Interviewer: The target is a PX domain-containing protein from Bilateria, with this sequence: MATKAKQDKIWFFDVTDPQLHPNGFTIYRVTCKVFMINSPESLTETVVWKRYNDFKQLFKAMFSLHRALHRRDKFPEFAKPKVFGIFEESVIEERRQSALRLLRFISEQPHLSNSNVLRKFLEVVLYF

The starting minibinder is: EKEKEKEKERDKEEIKILARELRELLKKKELDIDEIVKVIRKILKYAKSQNAEEAGKLQSFLDDFVKGGDEAGIVRFGKALIRYYDPQ

A model of the two together, with the target as the first chain:
Amino acid sequence: MATKAKQDKIWFFDVTDPQLHPNGFTIYRVTCKVFMINSPESLTETVVWKRYNDFKQLFKAMFSLHRALHRRDKFPEFAKPKVFGIFEESVIEERRQSALRLLRFISEQPHLSNSNVLRKFLEVVLYF
Amino acid sequence: EKEKEKEKERDKEEIKILARELRELLKKKELDIDEIVKVIRKILKYAKSQNAEEAGKLQSFLDDFVKGGDEAGIVRFGKALIRYYDPQ
């Protein structure tokens, strides 16, 4: 229990608004809100735009971190890579749901939500 | 004024009663999310007299989880509220 001054962090994630980027890939709006229950003025909202590869990198890094701590919690599956059909609505939606599922799992696990991996993922990386 | 202080104390006690009800709902084998949300909303309604800005932000957060269908988030939020309003 990292600190004696236990402040419950409550994380909210949403993944919305898939859009086609001019460079030929789908980007998704990731909304993150963080709230310390005993400091309501601490509420922060971060919006970043991410693509499938960003979520895949997040998945791999979080899986590695989770496994290194020998956690028995089942880690969620993530949408498999595809070469074709990446602009089909069903693929875009599957990837959105996978990303949301991953972020919600991260929000349930303090060792993941407090990690530098999540912090770096939430750093703004604008359109390339 | 003293009437506001008495109301504030009554509301604080009501929050603790509701937090205990919430704790019992969260212990069940199969969780009734709708009832959990109802109890959380009652807690936050009374929490306005304790800190209106705080209660408003907490209510907005609950609304986000409910709209997104994030049942695990609702449960985590409820547990955090219990620790905050009825610390053991």

Designer: Every structure and binding effect discussed here is a computed prediction, not a measurement.

Interviewer: What's the predicted effect of R76S on binding?

Designer: Negative, strongly. The binder's Arg76, on helix 4, rests against the target's Glu108. With serine, perhaps too short to reach, no reliable binding pose emerges. The starting design remains our template, the best so far.

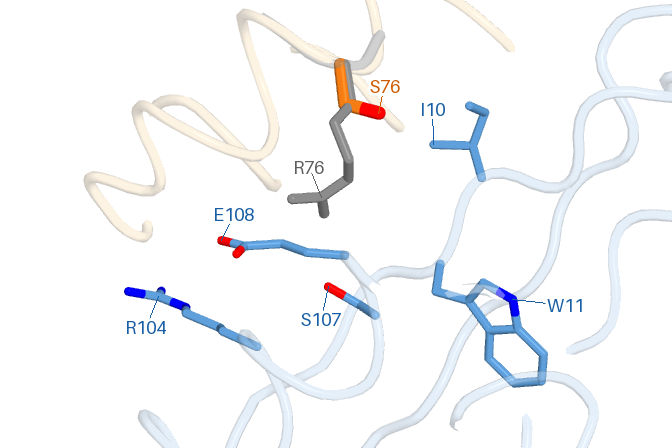
R76S laid onto the template's pose, with the old side chain gray, the new one orange, and target residues, including Arg104, Ser107 and Glu108, blue. Only one of the repeated predictions is pictured each time, with dashes for its possible hydrogen bonds; only those that persist from model to model count as bonds in the text.

Interviewer: Can the Y84I mutant out-bind the template?

Designer: Yes, it is predicted to, and it becomes the template. On helix 4, tyrosine touches the target's Ile37 and Asn38, whereas isoleucine touches Ile37 and Pro40, nonpolar partners that probably suit it well. The binder's Phe61 also gains contact with the target's Val34, and its Arg83 hydrogen-bonds to the backbone of the target's Gln7.

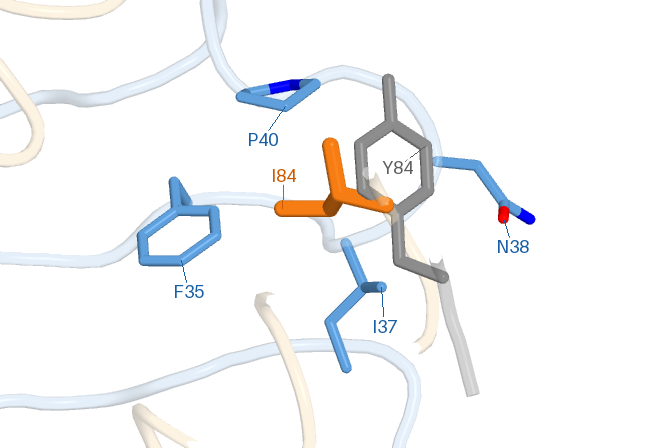
Y84I beside the target's Ile37, Asn38 and Pro40.

Interviewer: Give a verdict on N51S: tighter, looser or the same?

Designer: About the same, as modelled. Neither side chain at this loop position makes lasting contact with the target, so Asn51 stays.

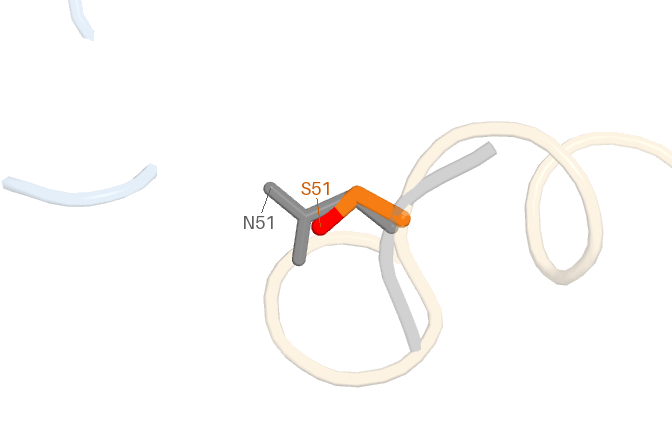
N51S, with no target residue near enough to draw.

Interviewer: What does D70Y/A72Q do to predicted binding?

Designer: It improves it, and both substitutions join the template. The binder's loop residue Asp70 has a salt bridge with the target's Arg104. Tyrosine gives that up but still lies against Arg104, hydrogen-bonding to its backbone and to the target's Ser107 and Glu108. On helix 4, glutamine packs against Glu108, which alanine only grazes.

The binder's Arg76 also trades its Ser107 hydrogen bond and Glu108 salt bridge for hydrogen bonds to the target's Gln7 and Glu108 backbone. Fuller coverage of this patch may explain the gain, but neither substitution can be credited alone.

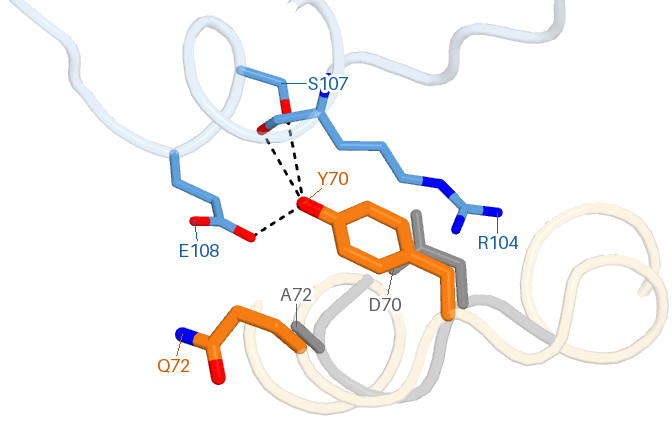
D70Y/A72Q beside the target's Arg104, Ser107 and Glu108.

Interviewer: Can L58F/R76K beat the template?

Designer: No, it falls short in the prediction. On helix 3, phenylalanine touches the target's Phe35 and Pro40, as leucine does. Lysine stays against the target's Glu108 but lacks arginine's hydrogen bonds. The binder's Ile84 also loses Pro40, and its Arg83 comes near the target's like-charged Lys6. Either substitution could be responsible.

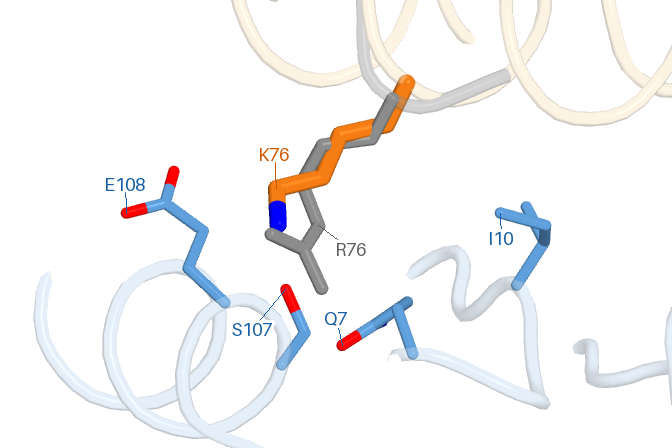
R76K with the target's Gln7, Ile10, Ser107 and Glu108.

Interviewer: And R76M: tighter, looser or the same?

Designer: Tighter, by prediction, so the template takes Met76. Methionine keeps the packing against the target's Glu108 while dropping the hydrogen bonds to that residue's backbone and to Gln7. Those bonds appear dispensable, and a long, flexible, uncharged side chain may simply fit better.

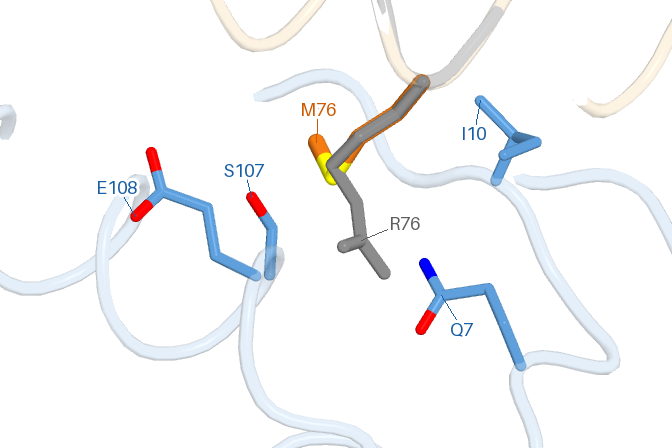
R76M with the target's Gln7, Ile10, Ser107 and Glu108.

Interviewer: What effect is expected from F65W?

Designer: Negative, by a wide margin. Both rings, on helix 3, contact the target's Ile10 and Phe12. However, the binder's Tyr70 loses its hydrogen bond to the target's Ser107 and its packing against Glu108. The bulkier tryptophan may disturb the neighboring fit.

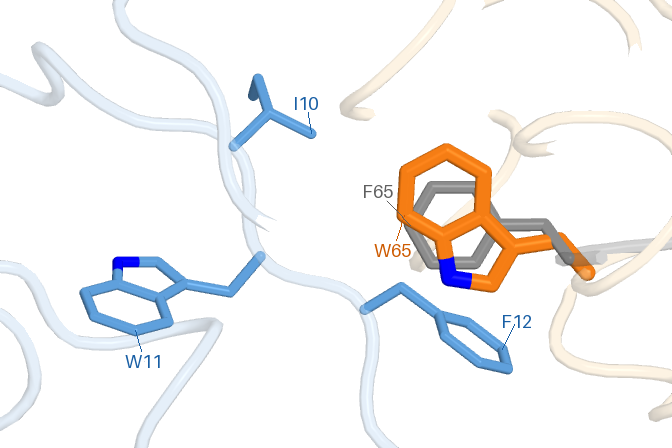
F65W beside the target's Ile10, Trp11 and Phe12.

Interviewer: Could L58I/D64Y bind better than the template?

Designer: No, it is predicted to fall far short, with no dependable pose. In the template's helix 3, Leu58 covers the target's Phe35 and Pro40, while Asp64 touches the target's Phe12 and forms a salt bridge with Lys33. Tyrosine cannot supply that charge, and isoleucine branches closer to the backbone than leucine. Either might matter.

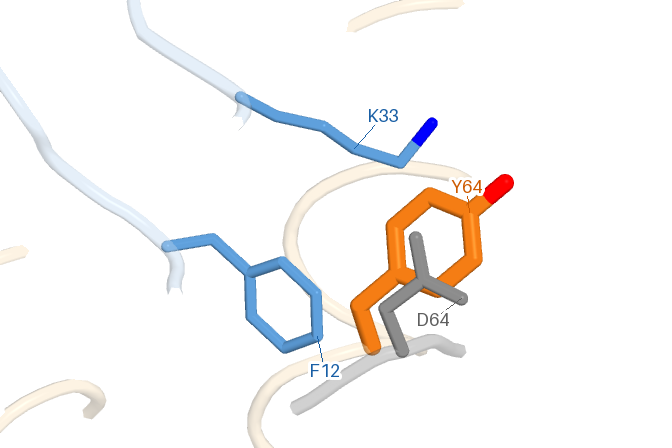
D64Y with the target's Phe12 and Lys33.

Interviewer: What's the verdict on F77W?

Designer: Much looser, as computed. Phe77, on the binder's helix 4, packs against the target's Phe35, while tryptophan only skims Phe35 and Ile10. The binder's Phe61 also loses the target's Trp11. The larger ring probably fits poorly here.

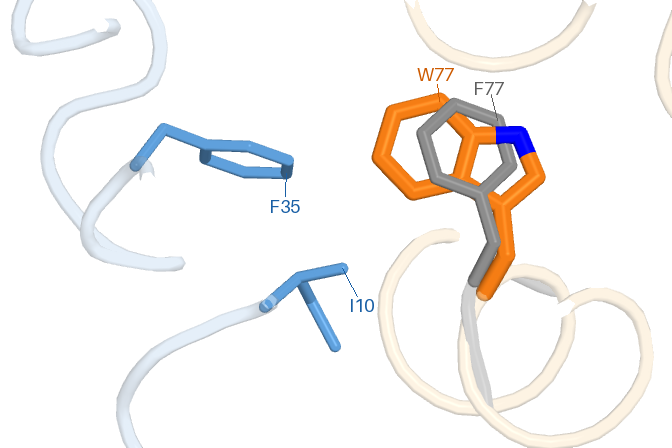
F77W near the target's Ile10 and Phe35.

Interviewer: How does I84R affect predicted binding?

Designer: Negatively. Arginine keeps the target's Pro40 and adds a hydrogen bond to the backbone of its Asn38, but gives up Ile37. The new bond apparently doesn't repay the lost nonpolar contact.

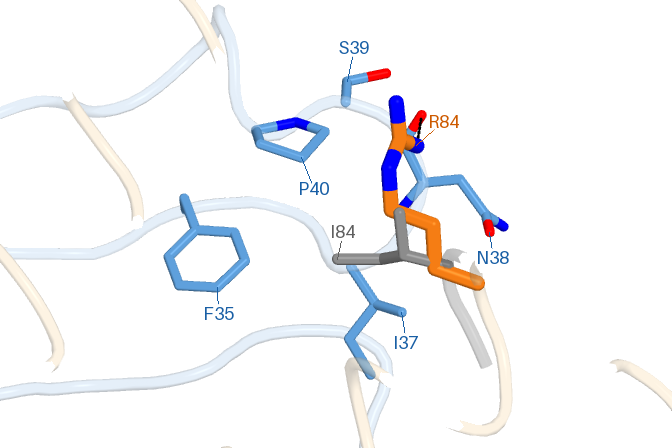
I84R beside the target's Ile37, Asn38 and Pro40.

Interviewer: Can D64E/M76I outdo the template?

Designer: No, its modelled binding is far weaker. Glutamate retains aspartate's contacts with the target's Phe12 and Lys33, and isoleucine, like methionine, touches the target's Glu108. Yet the binder's Tyr70 stops packing against Glu108, and its Ile84 loses the target's Pro40. The substituted residues' own contacts don't explain so large a drop.

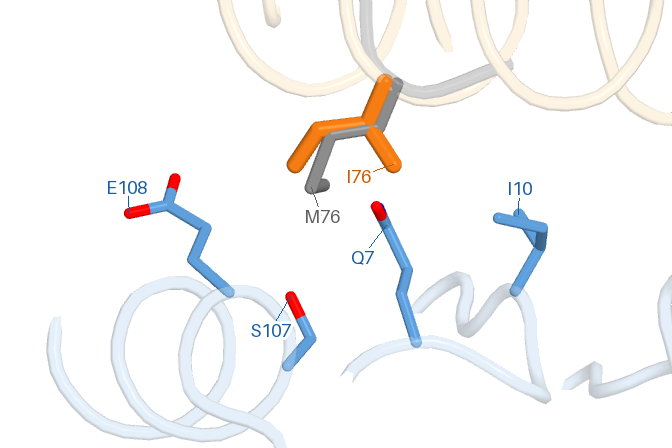
M76I with the target's Gln7, Ile10, Ser107 and Glu108.

Interviewer: Is F65E tighter, looser or the same?

Designer: Far looser, the prediction says, and no convincing pose is found. Replacing the ring that covers the target's Ile10 and Phe12 with a charged group probably sacrifices important hydrophobic packing.

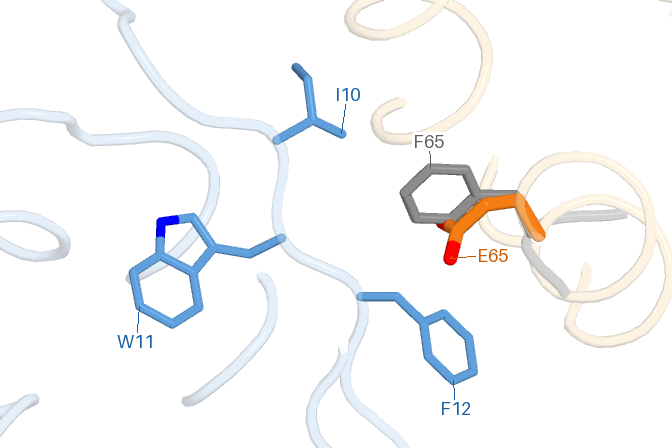
F65E laid onto the template's pose, by the target's Ile10, Trp11 and Phe12.

Interviewer: What's the computed effect of Q72N/A80D?

Designer: Strongly negative, leaving the pose uncertain. The template's Gln72 touches the target's Glu108, and its Ala80, also on helix 4, sits against the target's Ile10 and Ile37. Asparagine shortens the reach, while aspartate brings charge to a nonpolar spot. Both are plausible causes.

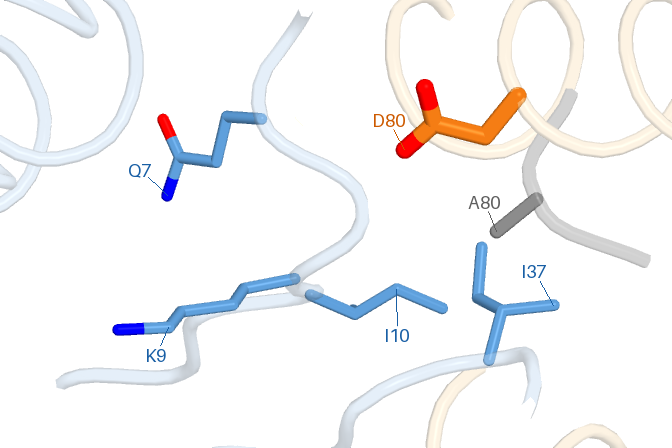
A80D with the target's Gln7, Lys9, Ile10 and Ile37.

Interviewer: Can L58K/I84L out-bind the template?

Designer: No, it is expected to bind less well. Lysine keeps the target's Phe35 and leucine keeps its Ile37, but both lose Pro40. The binder's Phe77 and Arg83 also lose Phe35 and Ile37, respectively. That thinner packing seems to outweigh any relief from the binder's Glu54 no longer lying near the target's like-charged Glu41.

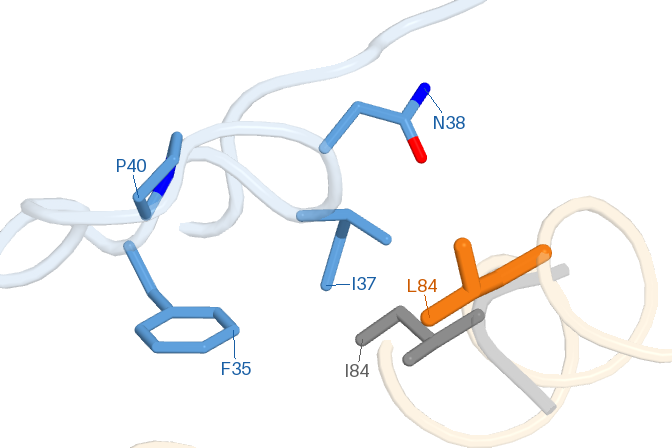
I84L with the target's Phe35, Ile37, Asn38 and Pro40.

Interviewer: Your verdict on Q72F/I84L?

Designer: Looser, in the model. Phenylalanine takes over glutamine's contact with the target's Glu108, but the binder's Tyr70 loses its packing there. Leucine only brushes the target's Ile37 and Pro40. Isoleucine's shape may suit that pair better, though leucine never appears as a lone substitution.

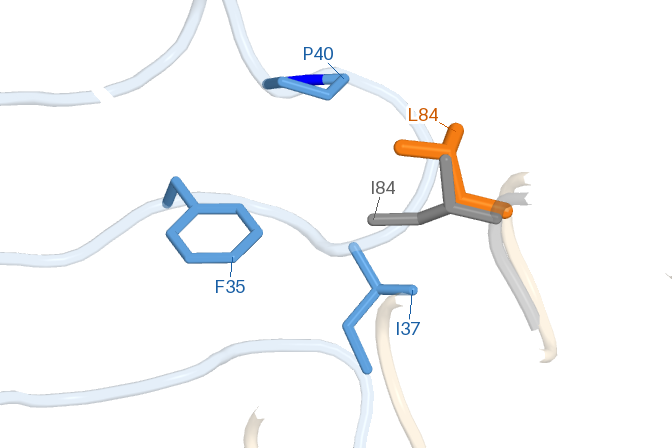
I84L near the target's Phe35, Ile37 and Pro40.

Interviewer: What effect is predicted for Y70D/M76V?

Designer: A sharply negative one, with no trustworthy pose. Aspartate removes tyrosine's ring and its links to the target's Arg104, Ser107 and Glu108, while valine has less reach toward Glu108 than methionine. The starting design holds a pose with Asp70, so valine or the combination may be the trouble.

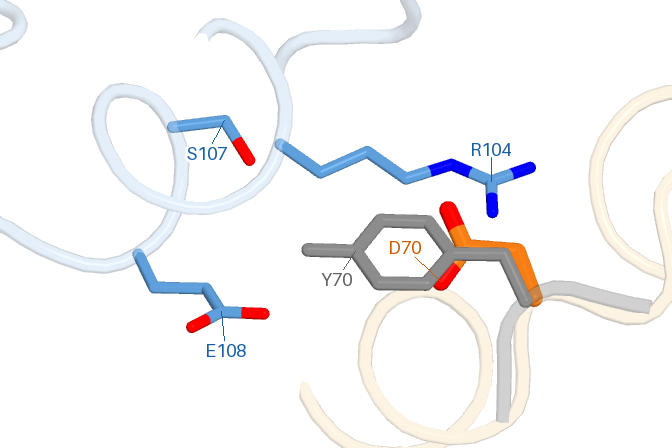
Y70D laid onto the template's pose, by the target's Arg104, Ser107 and Glu108.

Interviewer: Can M76K/R83V improve on the template?

Designer: No, predicted binding weakens. Lysine still touches the target's Glu108, but brings charge back to position 76. On helix 4, valine keeps arginine's contact with the target's Ile37 but cannot hydrogen-bond to the Gln7 backbone. Their separate costs are unknown.

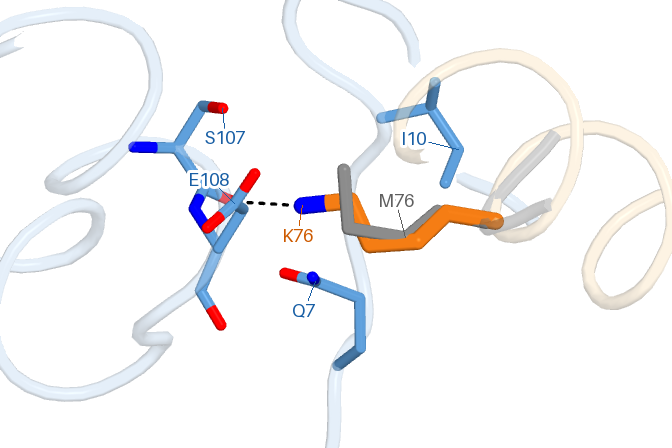
M76K with the target's Gln7, Ile10, Ser107 and Glu108.

Interviewer: Which design comes out best overall?

Designer: The one carrying D70Y/A72Q/R76M/Y84I. It is predicted to bind far better than the start, with a confidently modelled interface. Its sequence is: EKEKEKEKERDKEEIKILARELRELLKKKELDIDEIVKVIRKILKYAKSQNAEEAGKLQSFLDDFVKGGYEQGIVMFGKALIRIYDPQ

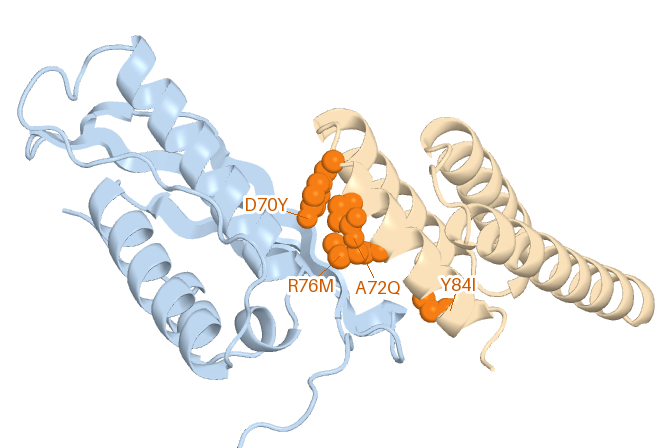
The final complex, with the target pale blue, the binder pale orange and the side chains that differ from the start as orange spheres.

Interviewer: So what does this target want from a binder?

Designer: The predictions favor closely fitted nonpolar side chains over the target's Ile10, Phe12, Phe35, Ile37 and Pro40. The binder supplies phenylalanines at 61, 65 and 77, leucine at 58, a small alanine at 80 and isoleucine at 84. Phe61 reaches widely across the target's strands, though no mutant tests it.

Around the target's Arg104, Ser107 and Glu108, they favor the binder's hydrogen-bonding Tyr70 together with Gln72, and a long, uncharged methionine at 76. The best design also keeps Gly68's backbone bond to the target's Arg104, Asp64's salt bridge to the target's Lys33, and Arg83's bond to the target's Gln7 backbone.

They argue against tryptophan at binder positions 65 and 77, charge at 65 and 84, and serine at 76. Charge at 58 or 80 and branched residues at 76 also fare poorly, but only alongside other substitutions. An added hydrogen bond that costs nonpolar packing appears to be a poor trade.